# Replacements in a minibinder against ParB

The target is the probable chromosome-partitioning protein ParB from bacteria.

Target sequence: MANSSKLGRGLDILLGQSTNNERPDNNLIMLGVNELQRGKFQPRDDFDPETLQELANSISAQGVIQPLVVRKITYDKYEVIAGERRWRAAKIAGLKEVPVIVRKIDDQVALAIGLIENIQRESLTPLEEAKALTQLIEDFKMTHEEVATVVGRSRSSVSNLIRLLQLSDDVKSLLSSGKIEMGHGRTLLSLNLEQQLEAANQVIKKSLSVRQTEELVKRILNPKPVKSTAVDPHIKTLSDTLSKRLNSKTEIKGDNDKGRIVIHYQSKDEFNAILKHIQ

Starting binder: MSKREKIIFEILFILMYMQFDELMSEAEKKGGNKELWKIYPEYLKELFNYDLEKMVKLFKKFQELVKKQ

The predicted pose of the binder on its target:
């Protein structure tokens, strides 16, 4: 059997189908794999060799089904804009040419695509993602909503990630090492830089949840005046001591200078025992 | 259309292409490329026509077909 299926029968069938009048005379072409080069704005080339080989095996059996998107550099050279994995896998599979669509794509678009691809493919830390999102906003004058659309996040998620860049360097380090979560970092933003580190250390030491961290931050920002005039430890200690000594519930209302001592009794024997102590 | 708006539109278009690519890969893993062949000619047409709105509609249609497998 002739092995034309090596080139992807799906694409050949589609091109020879009822699309003869719709066959793209001006855009879909076959280019040699050596006429293509890696995009100059592409992120690091660290494709997983195992998954890349699996793709190459599929390409050997079926060919490259989805055309690559490329842009022309010179008469004989094209830069890959999208589909680099398929290009690499096609070379591993031994294909001499691949289907491509040639587009006029300027450097700004090519750069943005490379950055977005890195955000979507990499296991980025929250801070790494925040930096990349900031670059999209600044370099391409995008709004938070537009950035959210292109990276597949909510607008609030983008805004929250970007705000993490305002954390102190020490707290950013804790976030990068995974000792605190994004939610913790978000709550700490209300604090000044000195307060952020102190609170972050408490989060770690006490294993606080995000909600507990919110409560901690609220107390730091709105420290209550000492309510302990209503709960004075010295008065409470005296009350407890008197209660034990008198064997009756005893309350002290006031302070050492001015107040009342209230002793509760529920029987004549208790009353007399209290009076005996007072004598 | 402004230069900024054209740049953002082109970015969205390429991202739609990339999302379609991932869904096609998912369909291949399930062994179900029959549904891909039903919509692929129209997808190629809209890719050449640079028609993001129609590509989004085709993506949603393909996504539903893959789920039915």

All structures and binding effects described here are computed, and none is measured in a laboratory.

## Mutant 1: I7→F, M18→K

Problem: In binder helix 1, I7 rests against target Q108 and V109, and M18 against target A82 and E117. Say whether I7→F with M18→K raises predicted binding.

Solution: It does, and this mutant becomes the parent sequence, the best design so far and the basis for further replacements. The binder shifts, and F7 additionally reaches target F140 and M142. K18 forms a salt bridge with target E117 and a hydrogen bond to the I81 backbone. Fuller nonpolar packing and charge pairing may both help.

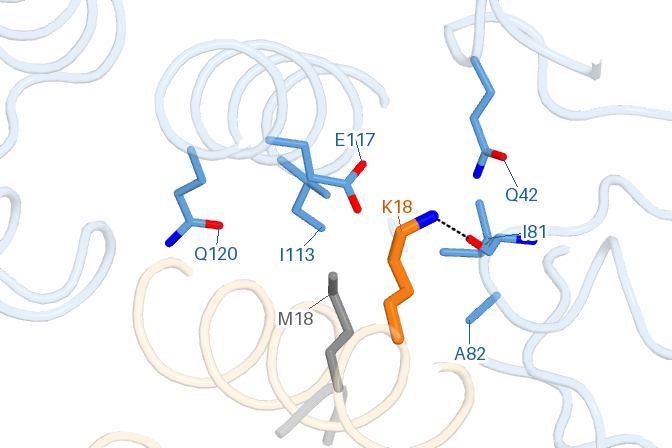
M18→K near target I81, A82 and E117, with the old side chain gray, the new one orange and target residues blue. Here and below, any dashes link polar atoms that lie close in one sampled model; the text goes by what most predictions agree on, which may be fewer bonds.

## Mutant 2: F13→T, E28→R, F48→L

Problem: In helix 1, F13 meets target V69 and R103, while E28 grazes target Q62. F48, in helix 2, contacts target L14, R23 and N26. Suppose someone swaps in F13→T, E28→R and F48→L. Is that a predicted upgrade for binding?

Solution: No, more of a wash, so the parent sequence stays. T13 hydrogen-bonds to target R103, R28 remains peripheral, and L48 finds no stable partner. The new bond may offset lost packing.

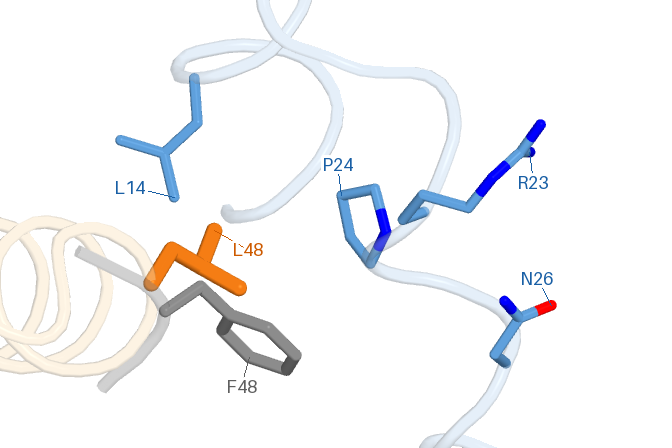
F48→L near target L14, R23, P24 and N26.

## Mutant 3: I14→W, E28→H

Problem: Binder I14, in helix 1, sits among target I81, I105 and I113, and E28 brushes target Q62. Do I14→W and E28→H make the modelled association less stable?

Solution: Yes, it becomes less stable. The binder moves, and W14 trades target I81 and I105 for V69 and R103, while H28 hydrogen-bonds to target S58. Tryptophan may be too bulky for this aliphatic pocket, though it is not tested alone.

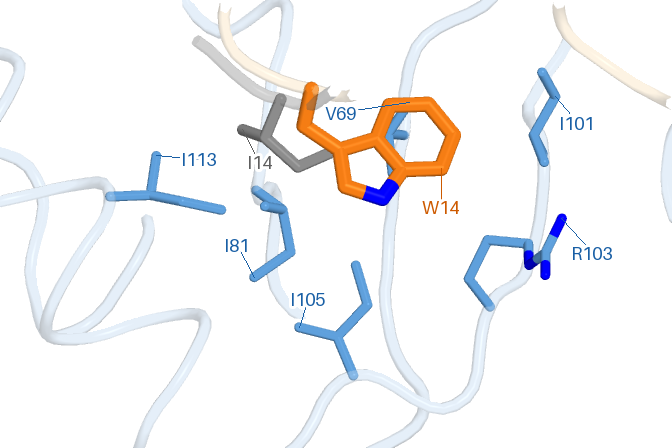
I14→W among target V69, I81, R103, I105 and I113.

## Mutant 4: F13→I, W37→A, Y50→S

Problem: Binder F13 lies against target V69 and R103, W37 in helix 2 against target K6, and loop residue Y50 skims target R23 and R103. For predicted binding, is F13→I with W37→A and Y50→S an improvement or a regression?

Solution: Neither; it performs on par. I13 and S50 only graze target R103, and A37 loses contact. The binder resettles, and a new hydrogen bond from its D21 to target Q66 may help compensate.

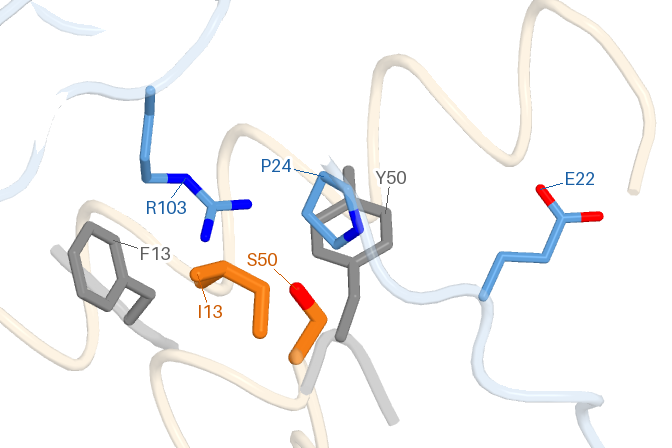
Y50→S and F13→I near target E22, P24 and R103, with the old binder overlaid on the new pose.

## Mutant 5: R4→A, K18→R, E22→K

Problem: Along helix 1, R4, K18 and E22 form salt bridges with target E146, E117 and R121, respectively. Say whether R4→A, K18→R and E22→K together raise predicted binding.

Solution: They don't; it is flat. A4 and K22 give up their bridges, while R18 keeps both the bridge to target E117 and the I81 backbone bond. Arginine seems an adequate substitute, and the other two bridges look dispensable here.

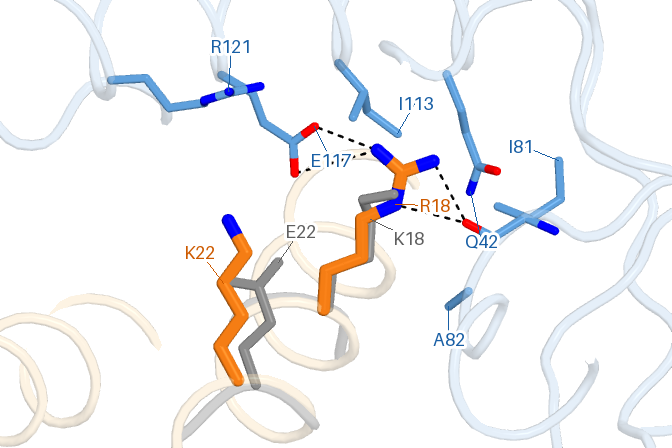
K18→R and E22→K near target I81, A82, E117 and R121.

## Mutant 6: R4→Q, K29→W

Problem: Binder R4 bonds to target E146 and the K141 backbone, and K29, in helix 1, pairs with target E54. Would swapping in R4→Q and K29→W upgrade computed binding?

Solution: No, it is roughly a tie. Q4 hydrogen-bonds to target E146 and the F140 and K141 backbones, so a neutral donor apparently suffices. W29 has no lasting contact, suggesting the lost bridge matters little.

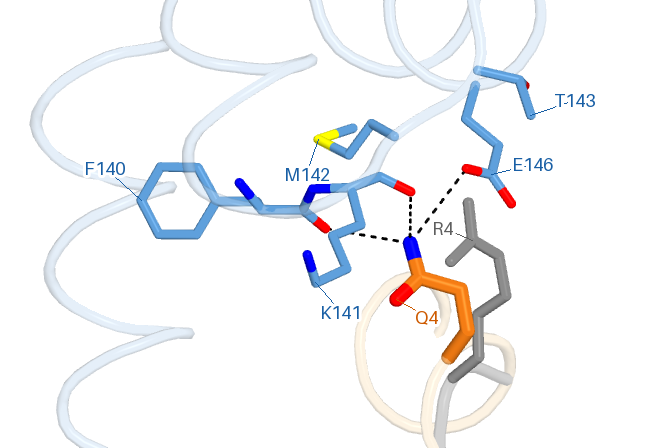
R4→Q near target F140, K141 and E146.

## Mutant 7: F48→L

Problem: Binder F48 packs against target L14, R23 and N26, with a backbone hydrogen bond to R23. Does F48→L alone make the predicted association less stable?

Solution: No, it becomes more stable, and this is the new parent sequence. The binder repositions, with L48 against target P24, L28 and I101 and binder Y40 reaching target L14. The smaller side chain probably allows better seating on this nonpolar patch. Mutant 2's other replacements may have masked that benefit.

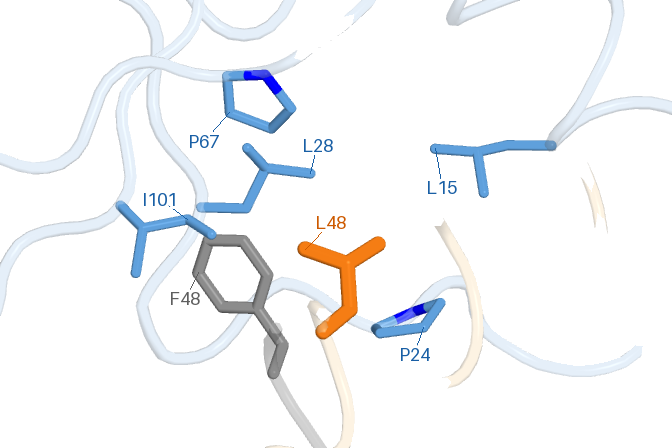
F48→L near target P24, L28 and I101, with the old binder overlaid on the new pose.

## Mutant 8: M24→F, Y43→F

Problem: Binder M24, in helix 1, packs against target Q66, which Y43 in helix 2 touches lightly. Is M24→F with Y43→F an improvement or a regression in predicted binding?

Solution: A regression. F24 still meets target Q66, but F43 loses contact. The pose changes, separating binder I11 from target V109 and binder I14 from target V69. Removing a hydroxyl near polar Q66 could contribute, although the two replacements are not separated.

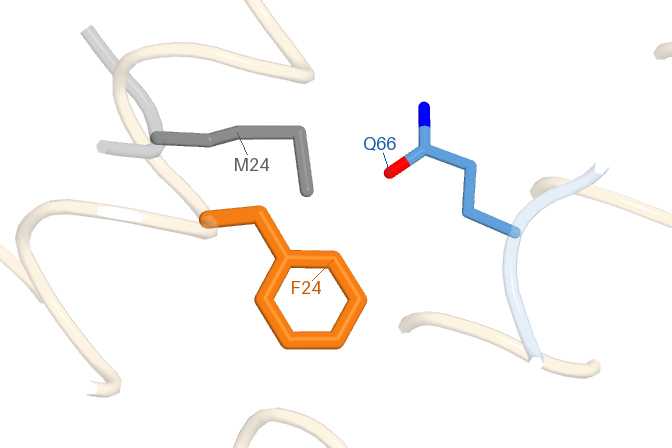
M24→F beside target Q66.

## Mutant 9: L12→M, M24→F, Y40→H

Problem: In helix 1, L12 contacts target T149 and V150, and M24 target Q66. Y40, in helix 2, touches target L14, I65 and Q66 and bonds to the I65 backbone. Say whether L12→M, M24→F and Y40→H raise modelled binding.

Solution: They do, and all three enter the parent sequence. M12 keeps the same partners, F24 packs against target I65, and H40 retains the backbone bond. Binder E28 gains a salt bridge to target R86, and binder Y43 a hydrogen bond to target Q66. A better fit around I65 is plausible, but no single replacement can take the credit. Compared with mutant 8, F24's value seems to depend on its neighbors.

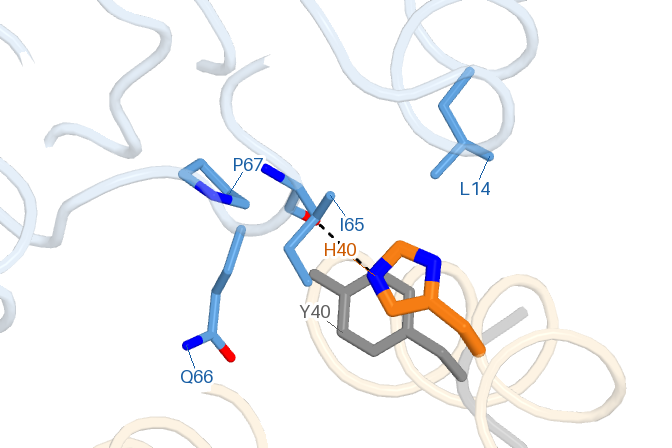
Y40→H near target L14, I65, Q66 and P67.

## Mutant 10: L15→I, P41→L

Problem: Binder L15, in helix 1, rests on target I116, while P41 in helix 2 has no regular partner. Suppose someone introduces L15→I and P41→L. Is that an upgrade for predicted binding?

Solution: No, a downgrade. I15 adds target I113 and V150, and L41 reaches target G10. However, binder I11 loses those same I113 and V150 contacts, so the β-branched isoleucine may be displacing a useful neighbor.

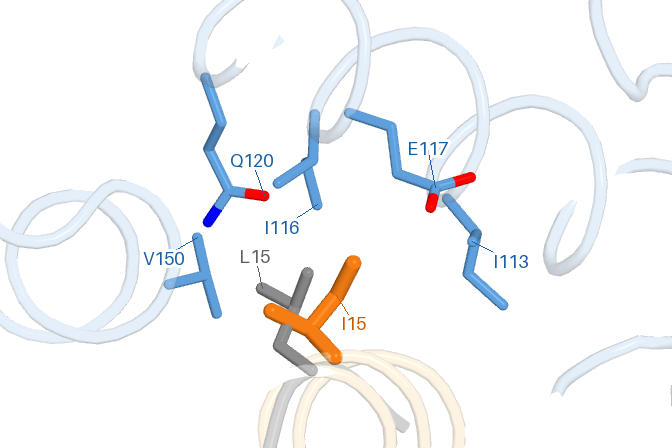
L15→I near target I113, I116 and V150.

## Mutant 11: I14→L, L48→A

Problem: Binder I14 nestles among target V69, I81, I105 and I113, while L48 meets target L14, N26, L28 and I101. Do I14→L and L48→A destabilize the computed association?

Solution: No, stability is about the same. L14 keeps all four partners, suggesting the pocket accepts either isomer. A48 retains only target L28, so leucine's earlier benefit may owe more to removing phenylalanine than to its own contacts.

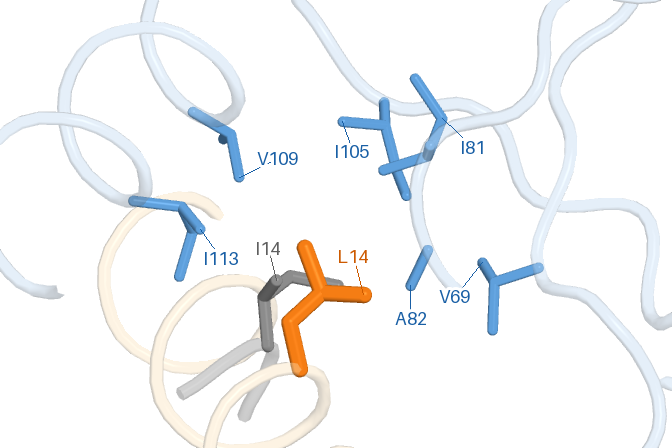
I14→L among target V69, I81, I105 and I113.

## Mutant 12: E28→T, K29→Y

Problem: Binder E28 packs against target L55 and I65 and pairs with R86, while K29 touches target E54. In predicted binding, is E28→T with K29→Y an improvement or a regression?

Solution: A large regression. T28 loses contact, Y29 hydrogen-bonds to the target I65 backbone, and the binder shifts. Position 28 tolerates arginine in mutant 2, before the R86 bridge appears, so any need for glutamate probably depends on this arrangement. Y29 may also disturb the fit.

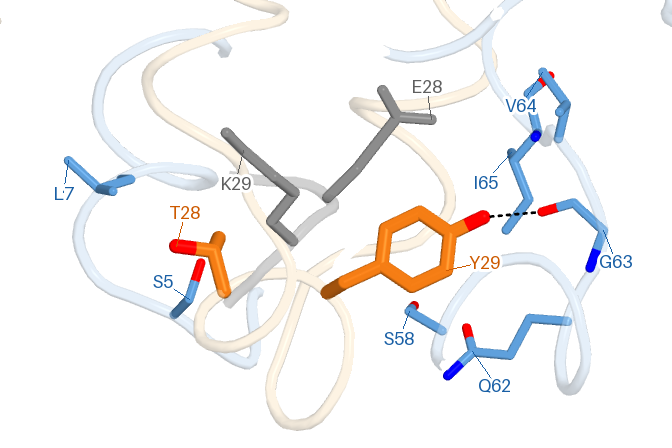
K29→Y and E28→T near target S58, Q62 and I65, with the old binder overlaid on the new pose.

## Mutant 13: K18→I, Y50→E

Problem: Binder K18 touches target A82 and pairs with E117. Y50 lies against target N26, I101 and R103, bonding to the N26 backbone. Say whether K18→I with Y50→E raises predicted binding.

Solution: It doesn't; it lowers it sharply. The pose changes, I18 keeps only target A82, and E50 disengages. Leaving target E117 without its positive partner is a likely cost. Position 50 tolerates serine in mutant 4, but tyrosine is more engaged here, so its loss may count too.

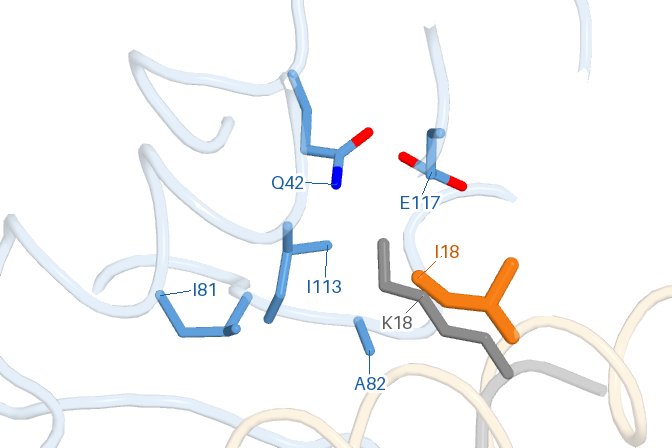
K18→I near target A82, I113 and E117.

## Mutant 14: R4→Q, K38→D, L47→T

Problem: Binder R4 bonds to target F140, K141 and E146. In helix 2, K38 has no consistent partner and L47 covers target P67 and I101. Would R4→Q, K38→D and L47→T upgrade modelled binding?

Solution: No, they downgrade it. The binder shifts, Q4 keeps the backbone bonds, D38 pairs with target K6, and T47 merely brushes target L14. Since mutant 6 tolerates Q4, lost nonpolar packing at 47 is a likelier cause, though D38 could contribute.

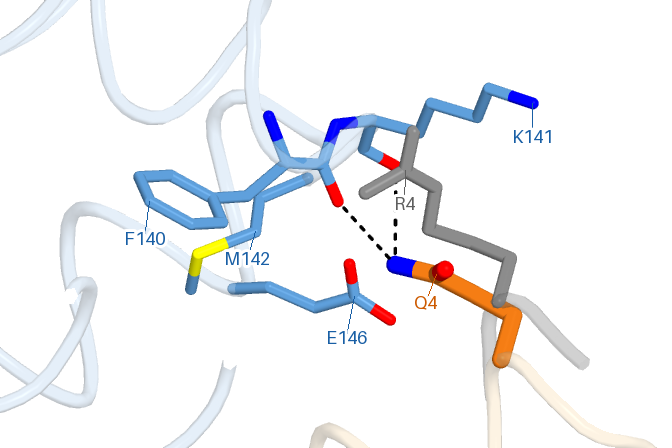
R4→Q beside target F140, K141, M142 and E146.

## Mutant 15: L44→I

Problem: Binder L44, in helix 2, contacts target L11 and L14. Does L44→I make the predicted association less stable?

Solution: No, stability is much the same. I44 keeps target L14 and loses L11, and the similar nonpolar side chain seems sufficient.

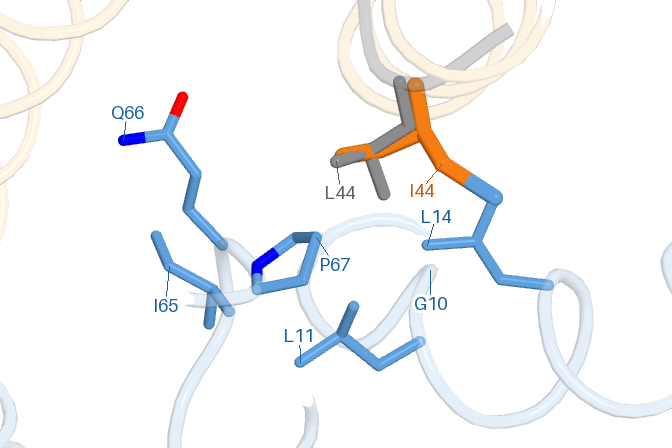
L44→I near target L11, L14 and P67.

## Mutant 16: E22→H, K45→R, L47→I

Problem: Binder E22 pairs with target R121, K45 in helix 2 makes no lasting contact, and L47 covers target P67 and I101. Is E22→H with K45→R and L47→I an improvement or a regression for computed binding?

Solution: A severe regression. In an altered pose, H22 loses the bridge, R45 grazes target L14, and I47 moves to target L15. Mutant 5 tolerates losing that bridge, so suspicion falls on position 47, where β-branched residues twice abandon P67 and I101, though never as lone replacements.

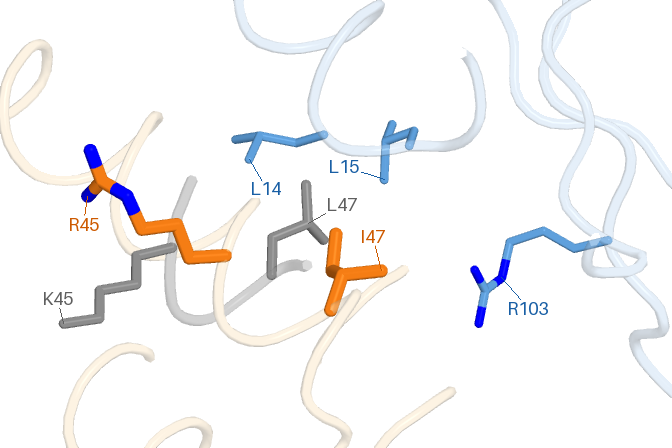
L47→I and K45→R near target L14, L15 and R103, with the old binder overlaid on the new pose.

## Mutant 17: F20→N

Problem: Binder F20, in helix 1, only skims target Q66. Say whether F20→N raises predicted binding.

Solution: It doesn't; it lowers it greatly. N20 skims Q66 too, so its own contacts do not explain the drop. Binder I14, Y17 and D21 lose contacts with target V69, P67 and Q66, respectively, hinting that phenylalanine supports the surrounding structure.

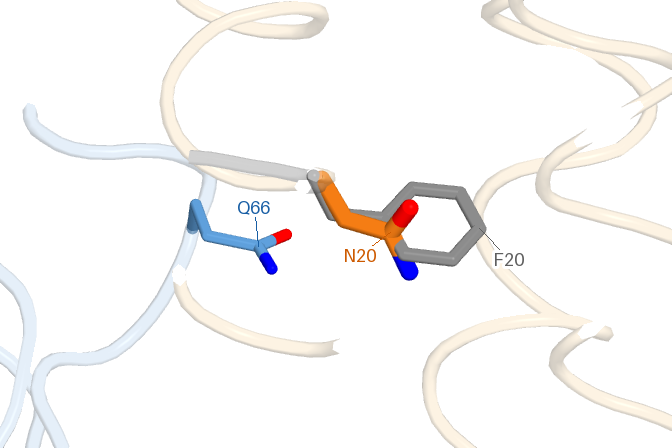
F20→N beside target Q66.

## The resulting design

The best design is mutant 9, carrying I7→F, L12→M, M18→K, M24→F, Y40→H and F48→L. It is predicted to bind far better than the starting binder, with a confidently modelled interface.

Final sequence: MSKREKFIFEIMFILMYKQFDELFSEAEKKGGNKELWKIHPEYLKELLNYDLEKMVKLFKKFQELVKKQ

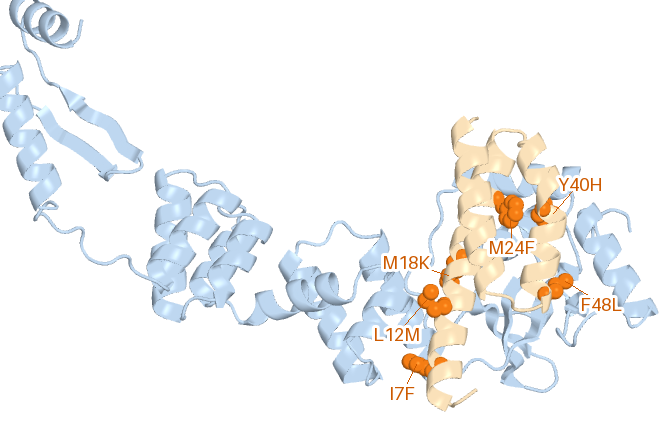
The final complex, with the target pale blue, the binder pale orange and side chains that differ from the start as orange spheres.

## What this target wants

The predictions favor a nonpolar face on binder helix 1: F7 against target F140 and M142, I11 and L15 along the target helix spanning V109 to I116, and isoleucine or leucine at 14 among target V69, I81, I105 and I113. Binder Y17 covers target Q66, P67 and A82, although it is never varied.

Beside that face, they favor lysine or arginine at 18 for target E117, and acidic D21 and E28 near target R86. Binder F24 and H40 fit around target I65, with Y43 hydrogen-bonding to Q66. Leucine is preferred at 47, and leucine or alanine at 48. Binder positions 4, 13 and 44 appear more forgiving.

The clearest replacement to avoid is F20→N, despite how little that residue touches the target. Evidence from combined replacements also argues against tryptophan at 14, β-branching at 15 or 47, and removing the charges at 18 or 28.